Side-chain swaps in an antibody Fv modelled against a fungal methyltransferase-family protein

The surface covered by this antibody Fv is a patch of helices and adjoining loops that mixes aromatic, polar and charged side chains. It belongs to a methylated-DNA-[protein]-cysteine S-methyltransferase DNA binding domain-containing protein from Mycosphaerellales. All structures and binding effects here are computed; none is measured.

Target sequence: MPRSEEAAMWYSAVYKAVQEVPYGRVTSYGHIARLLGYPERPRQVGICLKHLPEYADQPDARFNSTTVPWQRIINSKGIISHRGVGGAAKQEAALIQEGVEVTRGSLGERIIDFTVYGWFPPRLPSDREQEEMRAG

Starting design: VH: EVQLVQSGGGLVKPGGSLRLSCAASGIIYDDDLISWVRQAPGKGLEWVSVILDPRRINYADSVKGRFTISRDNSKNTLYLQMNSLRAEDTAVYYCARTSGALIPTQGFKYWGQGTLVTVSS VL: DIQMTQSPSSLSASVGDRVTITCRASQSIIPVVNWYQQKPGKAPKLLIYASSQLQSGVPSRFSGSGSETEFTLTISSLHPDDFATYYCQQVGPNIRFTFGQGTKVEIK

The predicted pose of the binder on its target:
């Protein structure tokens, strides 16, 4: 399989996994990587989200900033990562729209309480459904 | 498929109370957005209330303090307790749910059949 | 709350016509706007979600577009089944929803 096809499959797998994160919940880059069977690739999940097309640029794309809930992915400390100018503020606004409370730490960091809003299943719901279909 | 069957409507005097129910069948997820939406006769749709989970509930300003949304997951049933009813609350009330909340919010795919509430003397 | 103003309030059209319905937000919003069709005596039916995504089972003659403050629903070639009232809907902060006031599409 060519490297370009392998990369495209990885991007698609990440976006589909992120699409499974429930409304009003958050998870970590590392947890998405683990759900996909590659727990060593949290940075590679982040790269996929950084490259997610904006809705305004590609409104009809299967994967864009309105069809993939990129806002629901934060770092393992429960902090919204800096993603360039204005990126953290956009993520905060999107999470507030979902009813997720965002607080400030002593250094101004944007914090979300994983005990309230966290989502850390052992398997993707889609993978669980496939196993149930095969078993049945 | 998910089906929503509503009950509990009727005629009530101003100041009275009424409890609406919306029973769901099919696969129900705890993370679904579930909402009440109403439509006064000849008028448009008006959002009334939403529940995601017990900590994340909201209400339209016109009903806040008078209406209480709740859900009983053991019965797959959504409730709307309506107190201090007014004539302007007269409407068909719909319950509505998102499509499996495991993906981005897709609007309300599933709707109940509607329940008429009439508030008059 | 964010207000969603639909235009026109009603329109008359013939089978085969292209129909465009506009929904304007009172301020710039995250482009997650949903569109519903409602026929008399029936519950609303979801057509478009996330501004531009066609709901499963909805004919491809329906499409959605828009960003910031202006969003549109387009029916490329009107069918007899499409005579109905259409509503846009957005999600505001803290899970607050607003609907447009509706657009009635009638037979000319």
């Amino acid at each position: 399989m060519p490297r370009s096809e392998e990369a495209a499959m990885w991007y698609s797998a990440v976006y589909k996994a992120v699409q499974e994160v429930p409304y009003g919940r958050v998870t970590s880059y590392g947890h998405i990587a683990r759900l996909l069977g590659y727990p060593e690739r949290p940075r590679q999940v982040g790269i996929c989200l950084k490259h997610l097309p904006e809705y305004a640029d590609q409104p009809d794309a299967r994967f864009n900033s309105t069809t993939v809930p990129w806002q629901r992915i934060i770092n393992s400390k429960g902090i919204i990562s800096h993603r360039g100018v204005g990126g953290a503020a956009k993520q905060e606004a999107a999470l507030i729209q979902e009813g997720v409370e965002v607080t400030r730490g002593s250094l101004g960091e944007r914090i979300i309480d994983f005990t309230v809003y966290g989502w850390f299943p052992p398997r993707l719901p889609s993978d669980r459904e496939q196993e149930e279909m095969r078993a049945g | 498929e998910v089906q929503l069957v509503q009950s509990g409507g009727g005629l009530v005097k101003p100041g009275g109370s009424l409890r609406l129910s919306c029973a769901a069948s099919g696969i129900i997820y705890d993370d679904d957005l579930i909402s009440w939406v109403r439509q006064a006769p000849g008028k448009g749709l008006e959002w009334v209330s939403v529940i995601l989970d017990p900590r994340r509930i909201n209400y339209a300003d016109s009903v806040k303090g008078r209406f209480t949304i709740s859900r009983d997951n053991s019965k797959n049933t959504l409730y709307l307790q309506m107190n201090s009813l007014r004539a302007e609350d007269t409407a068909v009330y719909y319950c509505a749910r998102t499509s499996g909340a495991l993906i981005p919010t897709q609007g309300f795919k599933y709707w109940g059949q509607g329940t008429l509430v009439t508030v008059s003397s | 709350d964010i207000q969603m103003t639909q235009s026109p309030s009603s329109l008359s059209a013939s089978v085969g016509d292209r129909v465009t319905i506009t929904c304007r937000a009172s301020q710039s919003i995250i482009p997650v706007v949903n569109w519903y069709q409602q026929k008399p005596g029936k519950a609303p039916k979801l057509l478009i979600y996330a501004s531009s995504q066609l709901q499963s089972g909805v004919p491809s003659r329906f499409s959605g577009s828009g960003s910031e403050t202006e969003f549109t629903l387009t029916i490329s070639s009107l069918h007899p089944d499409d005579f109905a009232t259409y509503y846009c809907q957005q999600v505001g902060p803290n899970i607050r929803f607003t609907f447009g006031q509706g657009t009635k599409v009638e037979i000319k």

Residues are numbered sequentially along each chain, not by an antibody convention. Each round modifies the working design, the best one so far.

Round 1. The light-chain swaps are P to N at position 31 and Q to S at position 53. P31 rests against target Y55 and T66, and Q53 against target T67. In predicted binding, the working design has a large advantage over this pair and is retained. The variant cannot be placed reliably, perhaps because it loses both the rigid proline and the reach of glutamine.

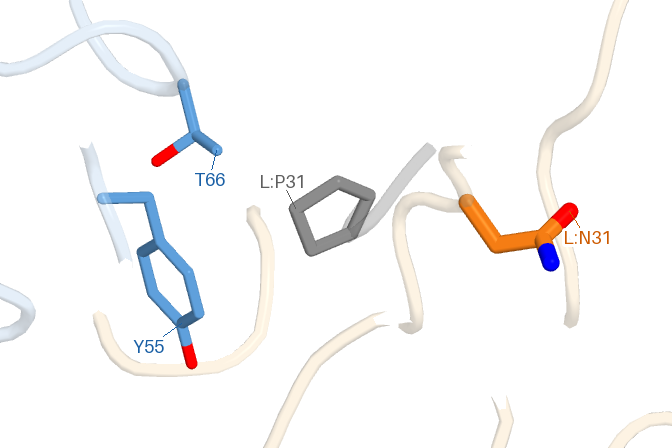
Light-chain P to N at position 31 is overlaid on the earlier pose, with the old side chain gray, the new one orange, and target Y55 and T66 blue. The close-ups each come from a single predicted structure, whose polar contacts are dashed; some don't hold up in repeat predictions, and the text doesn't count them.

Round 2. The heavy-chain swaps are D to V at position 31 and L to R at position 102; the light-chain swaps are S to G at position 51 and G to R at position 92. D31 touches target P22 and forms a salt bridge with target R25. L102 meets target P125, S51 meets target Y55, and G92 grazes target Q97. Probably, these swaps leave the binder holding far less tightly in the model, and they are dropped. No dependable pose emerges to show which is responsible.

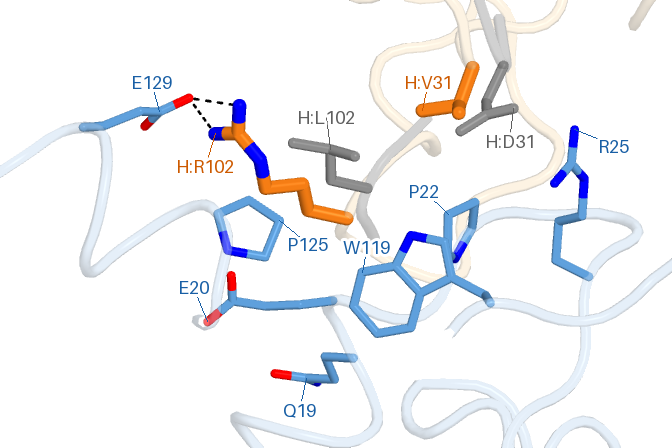
Heavy-chain L to R at position 102 and D to V at position 31 appear with target P22, R25 and P125.

Round 3. The heavy-chain swaps are L to E at position 33 and L to W at position 102. The leucines lie against target Y23 and P125, respectively. Incorporating both is predicted to reduce affinity sharply, so neither is kept. The binding geometry is uncertain, but a carboxylate may be a poor substitute for leucine against an aromatic ring.

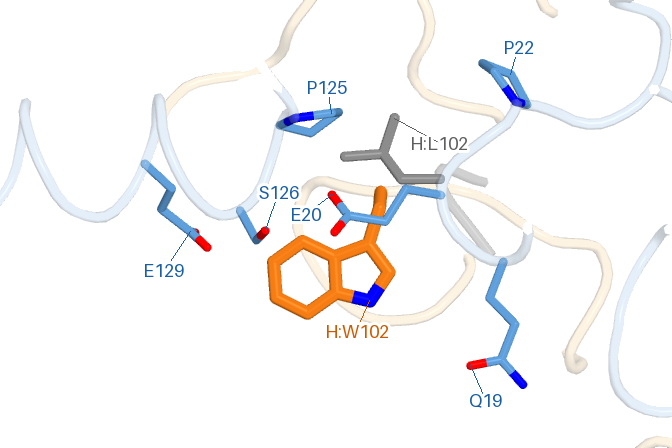
Heavy-chain L to W at position 102 appears with target Q19, E20 and P125.

Round 4. The heavy-chain swaps are A to T at position 101 and L to S at position 102; the light-chain swaps are S to N at position 52 and P to D at position 93. A101 brushes target V21 and P22, and L102 contacts target P125. S52 hydrogen-bonds to the target P59 backbone, while P93 skims target I96 and Q97. Introducing the set is expected to raise binding, and it enters the working design. D93 now sits against target I96, and N52 preserves the hydrogen bond. T101 has no steady partner, S102 only grazes target Q19, and light-chain S51 loosens from target Y55. The closer fit at target I96 may help, although no swap is isolated.

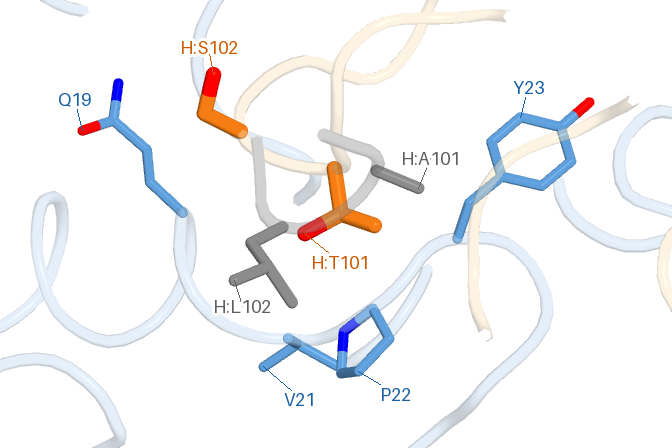
Heavy-chain L to S at position 102 and A to T at position 101 appear with target Q19, V21, P22 and Y23, the earlier binder overlaid on the variant's pose.

Round 5. The heavy-chain swaps are R to Y at position 56 and P to V at position 104; the light-chain swaps are S to Y at position 51 and N to L at position 94. R56 hydrogen-bonds to the target G24 backbone and lies against target G24, G99 and Y117. P104 contacts target P69, S51 brushes target Y55, and N94 pairs backbone to backbone with target I96. Between variant and working design, modelled binding strongly favors the working design, which stays. Without a trustworthy pose, crowding by the new rings is only a guess.

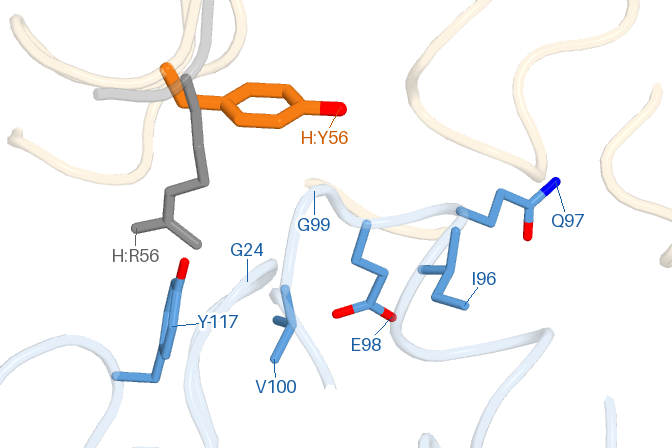
Heavy-chain R to Y at position 56 is overlaid on the earlier pose beside target G24, G99 and Y117.

Round 6. The swaps are heavy-chain R to H at position 56 and light-chain A to M at position 50. R56 reaches target G24, G99 and Y117, while A50 lightly touches target Y55 and T66. The pair probably leaves the binder much less tightly bound, as computed, and is discarded. No clear placement results. Histidine may fail to reproduce arginine's hydrogen bond, or methionine may lack room.

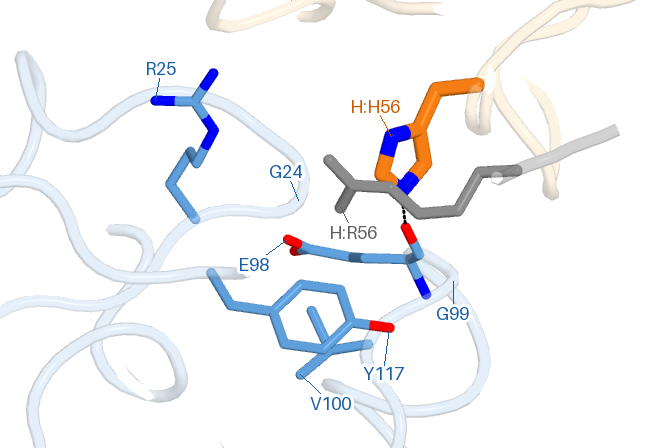
Heavy-chain R to H at position 56 appears with target G24, R25 and Y117.

Round 7. The swaps are heavy-chain P to S at position 104 and light-chain I to N at position 95. P104 meets target P69; I95 lies against target Y23 and E98 and shares a backbone hydrogen bond with target Q97. Incorporating them is expected to cut affinity greatly, and the working design stands. The complex is poorly defined, plausibly because polar groups replace nonpolar contact surfaces.

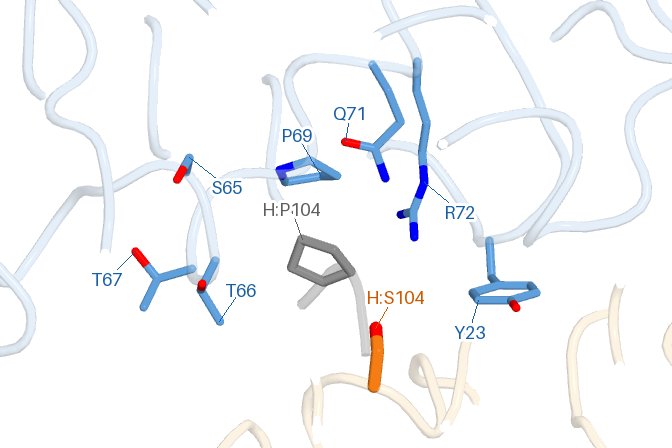
Heavy-chain P to S at position 104 is overlaid on the earlier pose beside target T67, P69 and R72.

Round 8. The swaps are heavy-chain S to G at position 102 and light-chain N to D at position 94. S102 grazes target Q19, and N94 bonds through its backbone to target I96. Introducing them is predicted to lower binding steeply, so both are dropped. No convincing pose is found. Glycine may loosen its loop, or target E98 may repel the aspartate.

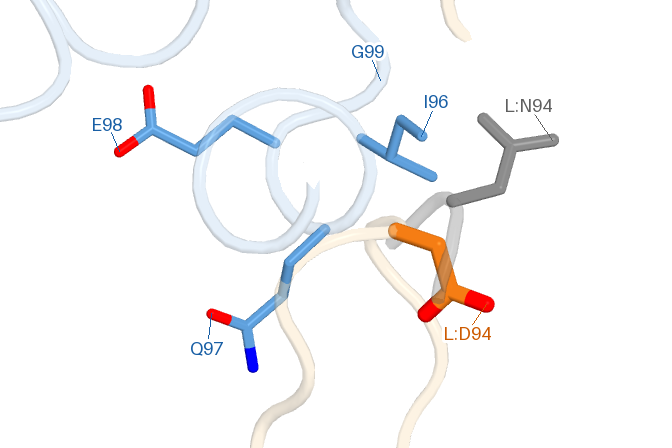
Light-chain N to D at position 94 is overlaid on the earlier pose beside target I96, Q97 and E98.

Round 9. The swaps are heavy-chain S to L at position 102, restoring the starting residue, and light-chain N to Q at position 94. S102 skims target Q19, and N94 pairs with the target I96 backbone. Against this variant, the predicted binding advantage goes to the working design, which is retained. L102 also only skims target Q19, while Q94 shifts its backbone bond to target Q97. Light-chain I95 gains target G99 but loses its bond to target Q97 and its contact with target E98, and heavy-chain R56 no longer rests on target G24. This suggests that light-chain CDR3 slips out of register.

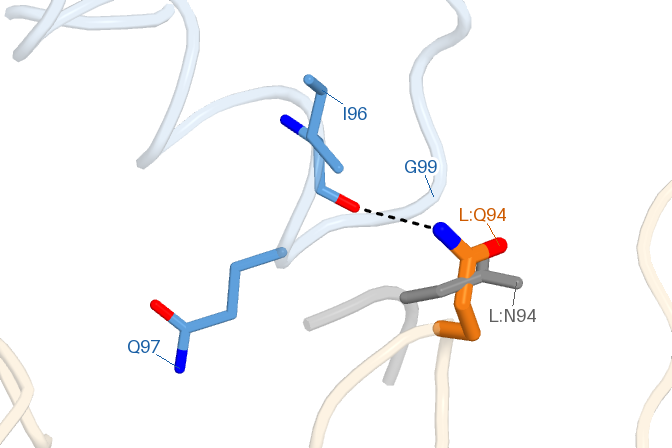
Light-chain N to Q at position 94 appears with target I96, Q97 and G99.

Round 10. The swaps are heavy-chain R to I at position 56 and light-chain V to A at position 32. R56 engages target G24, G99 and Y117, and V32 contacts target T66. Probably, the pair leaves a far weaker hold on the target, by prediction, and it is not kept. The orientation is unresolved, but isoleucine's lack of a side-chain hydrogen-bond donor and alanine's smaller surface could both contribute.

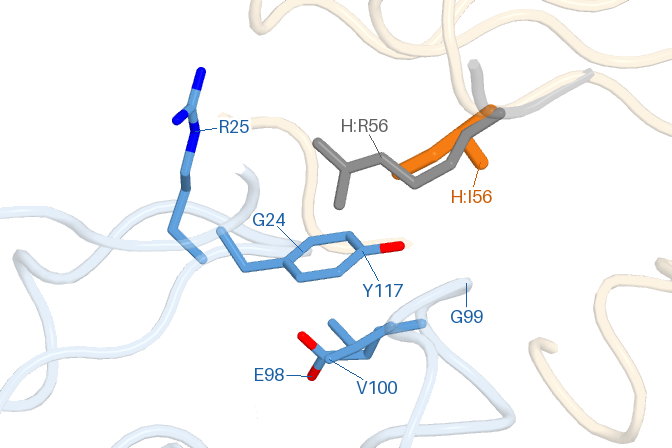
Heavy-chain R to I at position 56 is overlaid on the earlier pose beside target G24, G99 and Y117.

Round 11. The light-chain swaps are I to L at position 30 and Q to R at position 53. I30 touches target A94 and Q97, whereas Q53 now has no consistent partner. Incorporating both is predicted to boost affinity, and they join the working design. R53 hydrogen-bonds to the backbone of target P59 and A61 and lies along target T67. L30 keeps only target A94, while light-chain P31 and N52 settle against target T66 and Y55, respectively. Arginine's long reach and affinity for backbone carbonyls offer a likely explanation, though it is not tested alone.

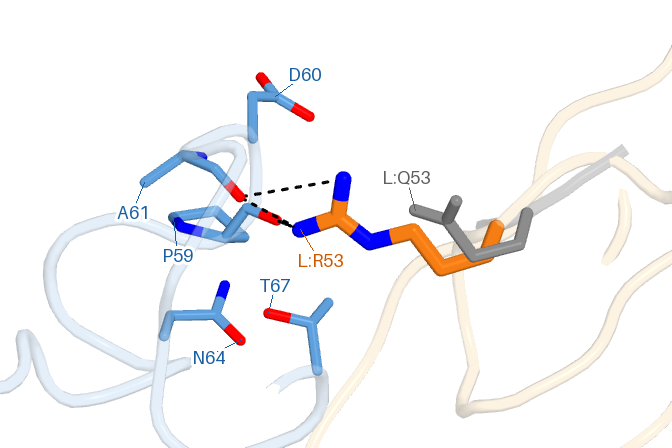
Light-chain Q to R at position 53 appears with target P59, A61 and T67.

Round 12. The heavy-chain swaps are R to W at position 56 and S to Q at position 102; the light-chain swaps are P to M at position 31 and V to W at position 91. R56 meets target G24, G99 and Y117, and S102 brushes target Q19. P31 contacts target Y55 and T66, while V91 leans on target Q97 and bonds to it through its own backbone. Introducing the set is expected to lower binding severely, and it is dropped. No credible arrangement emerges; each replacement is larger, so crowding is possible.

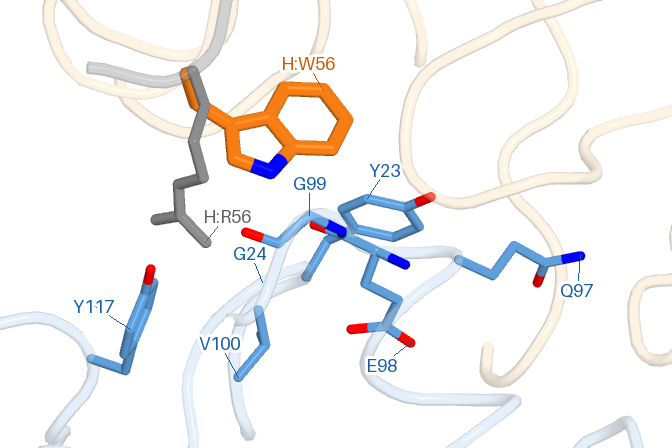
Heavy-chain R to W at position 56 is overlaid on the earlier pose beside target Y23, G24 and Y117.

Round 13. The swaps are heavy-chain D to N at position 31 and light-chain R to W at position 53. D31 touches target P22; R53 bonds to target P59 and A61 and contacts target T67. Compared for computed binding, the working design has the advantage and stays. N31 and W53 preserve the packing, but arginine's hydrogen bonds disappear, and heavy-chain T101 loses contact with target P22. The missing bonds are a likely cause, suggesting that bulk cannot replace them.

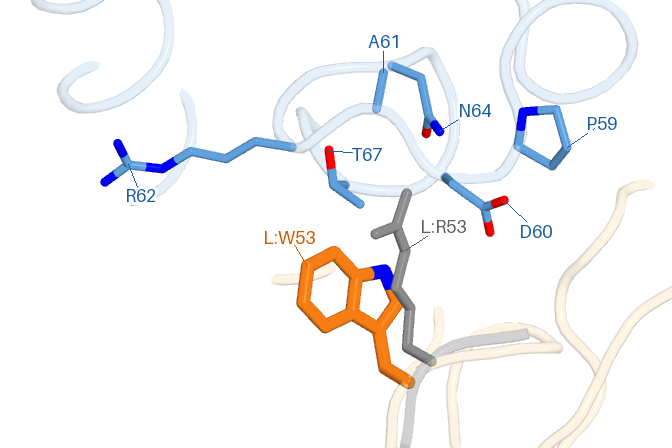
Light-chain R to W at position 53 appears with target P59, A61 and T67.

Round 14. The swaps are heavy-chain P to M at position 104 and light-chain N to L at position 94. P104 now rests on target T67, and N94 pairs with the target I96 backbone. These probably leave the modelled binder far less tightly attached, and neither is kept. The pose is indeterminate. Proline and asparagine often shape turns, so either loop may be distorted.

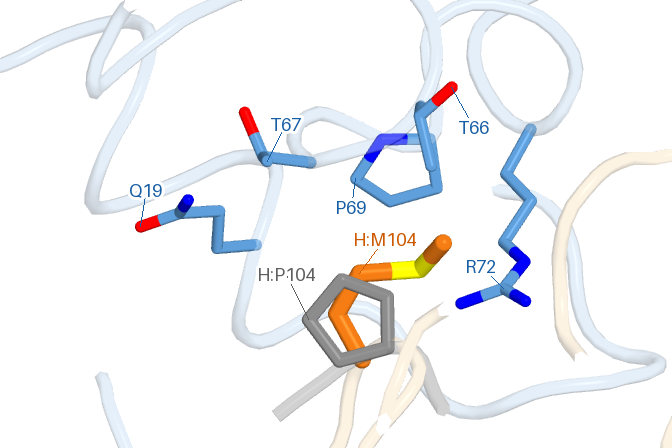
Heavy-chain P to M at position 104 appears with target T67, P69 and R72.

Round 15. The heavy-chain swaps are Y to L at position 29 and Q to P at position 106. Y29 has no lasting target contact at this stage, and Q106 lies against target Y23. Incorporating both is expected to increase affinity, and they are carried forward. L29 likewise lacks a steady partner, and P106 keeps the contact with target Y23. Heavy-chain T101 trades its contact with target P22 for backbone pairing with target Y23, while heavy-chain S102 meets target E20 and hydrogen-bonds to its backbone. Proline may hold the loop in a shape that permits these bonds, although its effect is not separated from that of L29.

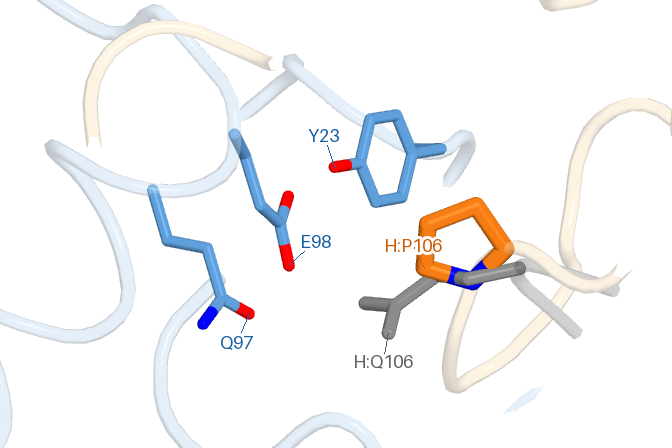
Heavy-chain Q to P at position 106 appears with target Y23, Q97 and E98.

The best design overall combines rounds 4, 11 and 15. It has a confidently modelled interface and is predicted to bind far better than the start.

Final design: VH: EVQLVQSGGGLVKPGGSLRLSCAASGIILDDDLISWVRQAPGKGLEWVSVILDPRRINYADSVKGRFTISRDNSKNTLYLQMNSLRAEDTAVYYCARTSGTSIPTPGFKYWGQGTLVTVSS VL: DIQMTQSPSSLSASVGDRVTITCRASQSILPVVNWYQQKPGKAPKLLIYASNRLQSGVPSRFSGSGSETEFTLTISSLHPDDFATYYCQQVGDNIRFTFGQGTKVEIK

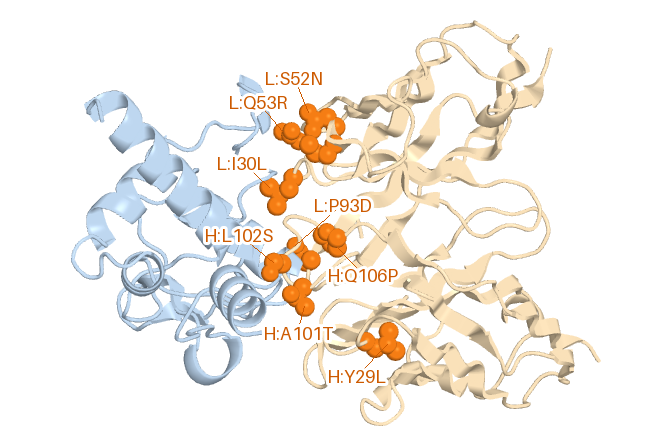
The whole final complex shows the target in pale blue, the binder in pale orange, and side chains that differ from the start as orange spheres.

Among heavy-chain positions, the predictions favor nonpolar L33, I103 and P106 around target Y23, a small hydrogen-bonding serine at 102 beside target E20, and proline at 104 against target T67. They also favor arginine at 56, which reaches the target G24 backbone despite the like charge of target R25 nearby.

Among light-chain positions, they favor proline at 31 against target Y55 and T66, and hydrogen-bond donors at 52 and 53, especially arginine at 53, facing the backbone around target P59. Light-chain V91, D93, N94 and I95 fit target I96 to G99, largely through backbone bonds that appear sensitive to loop shape.

Because swaps always come in groups, each preference is an inference. The predictions weigh most consistently against replacing heavy-chain R56 or P104, or light-chain P31 or N94, and against large side chains at heavy-chain position 102.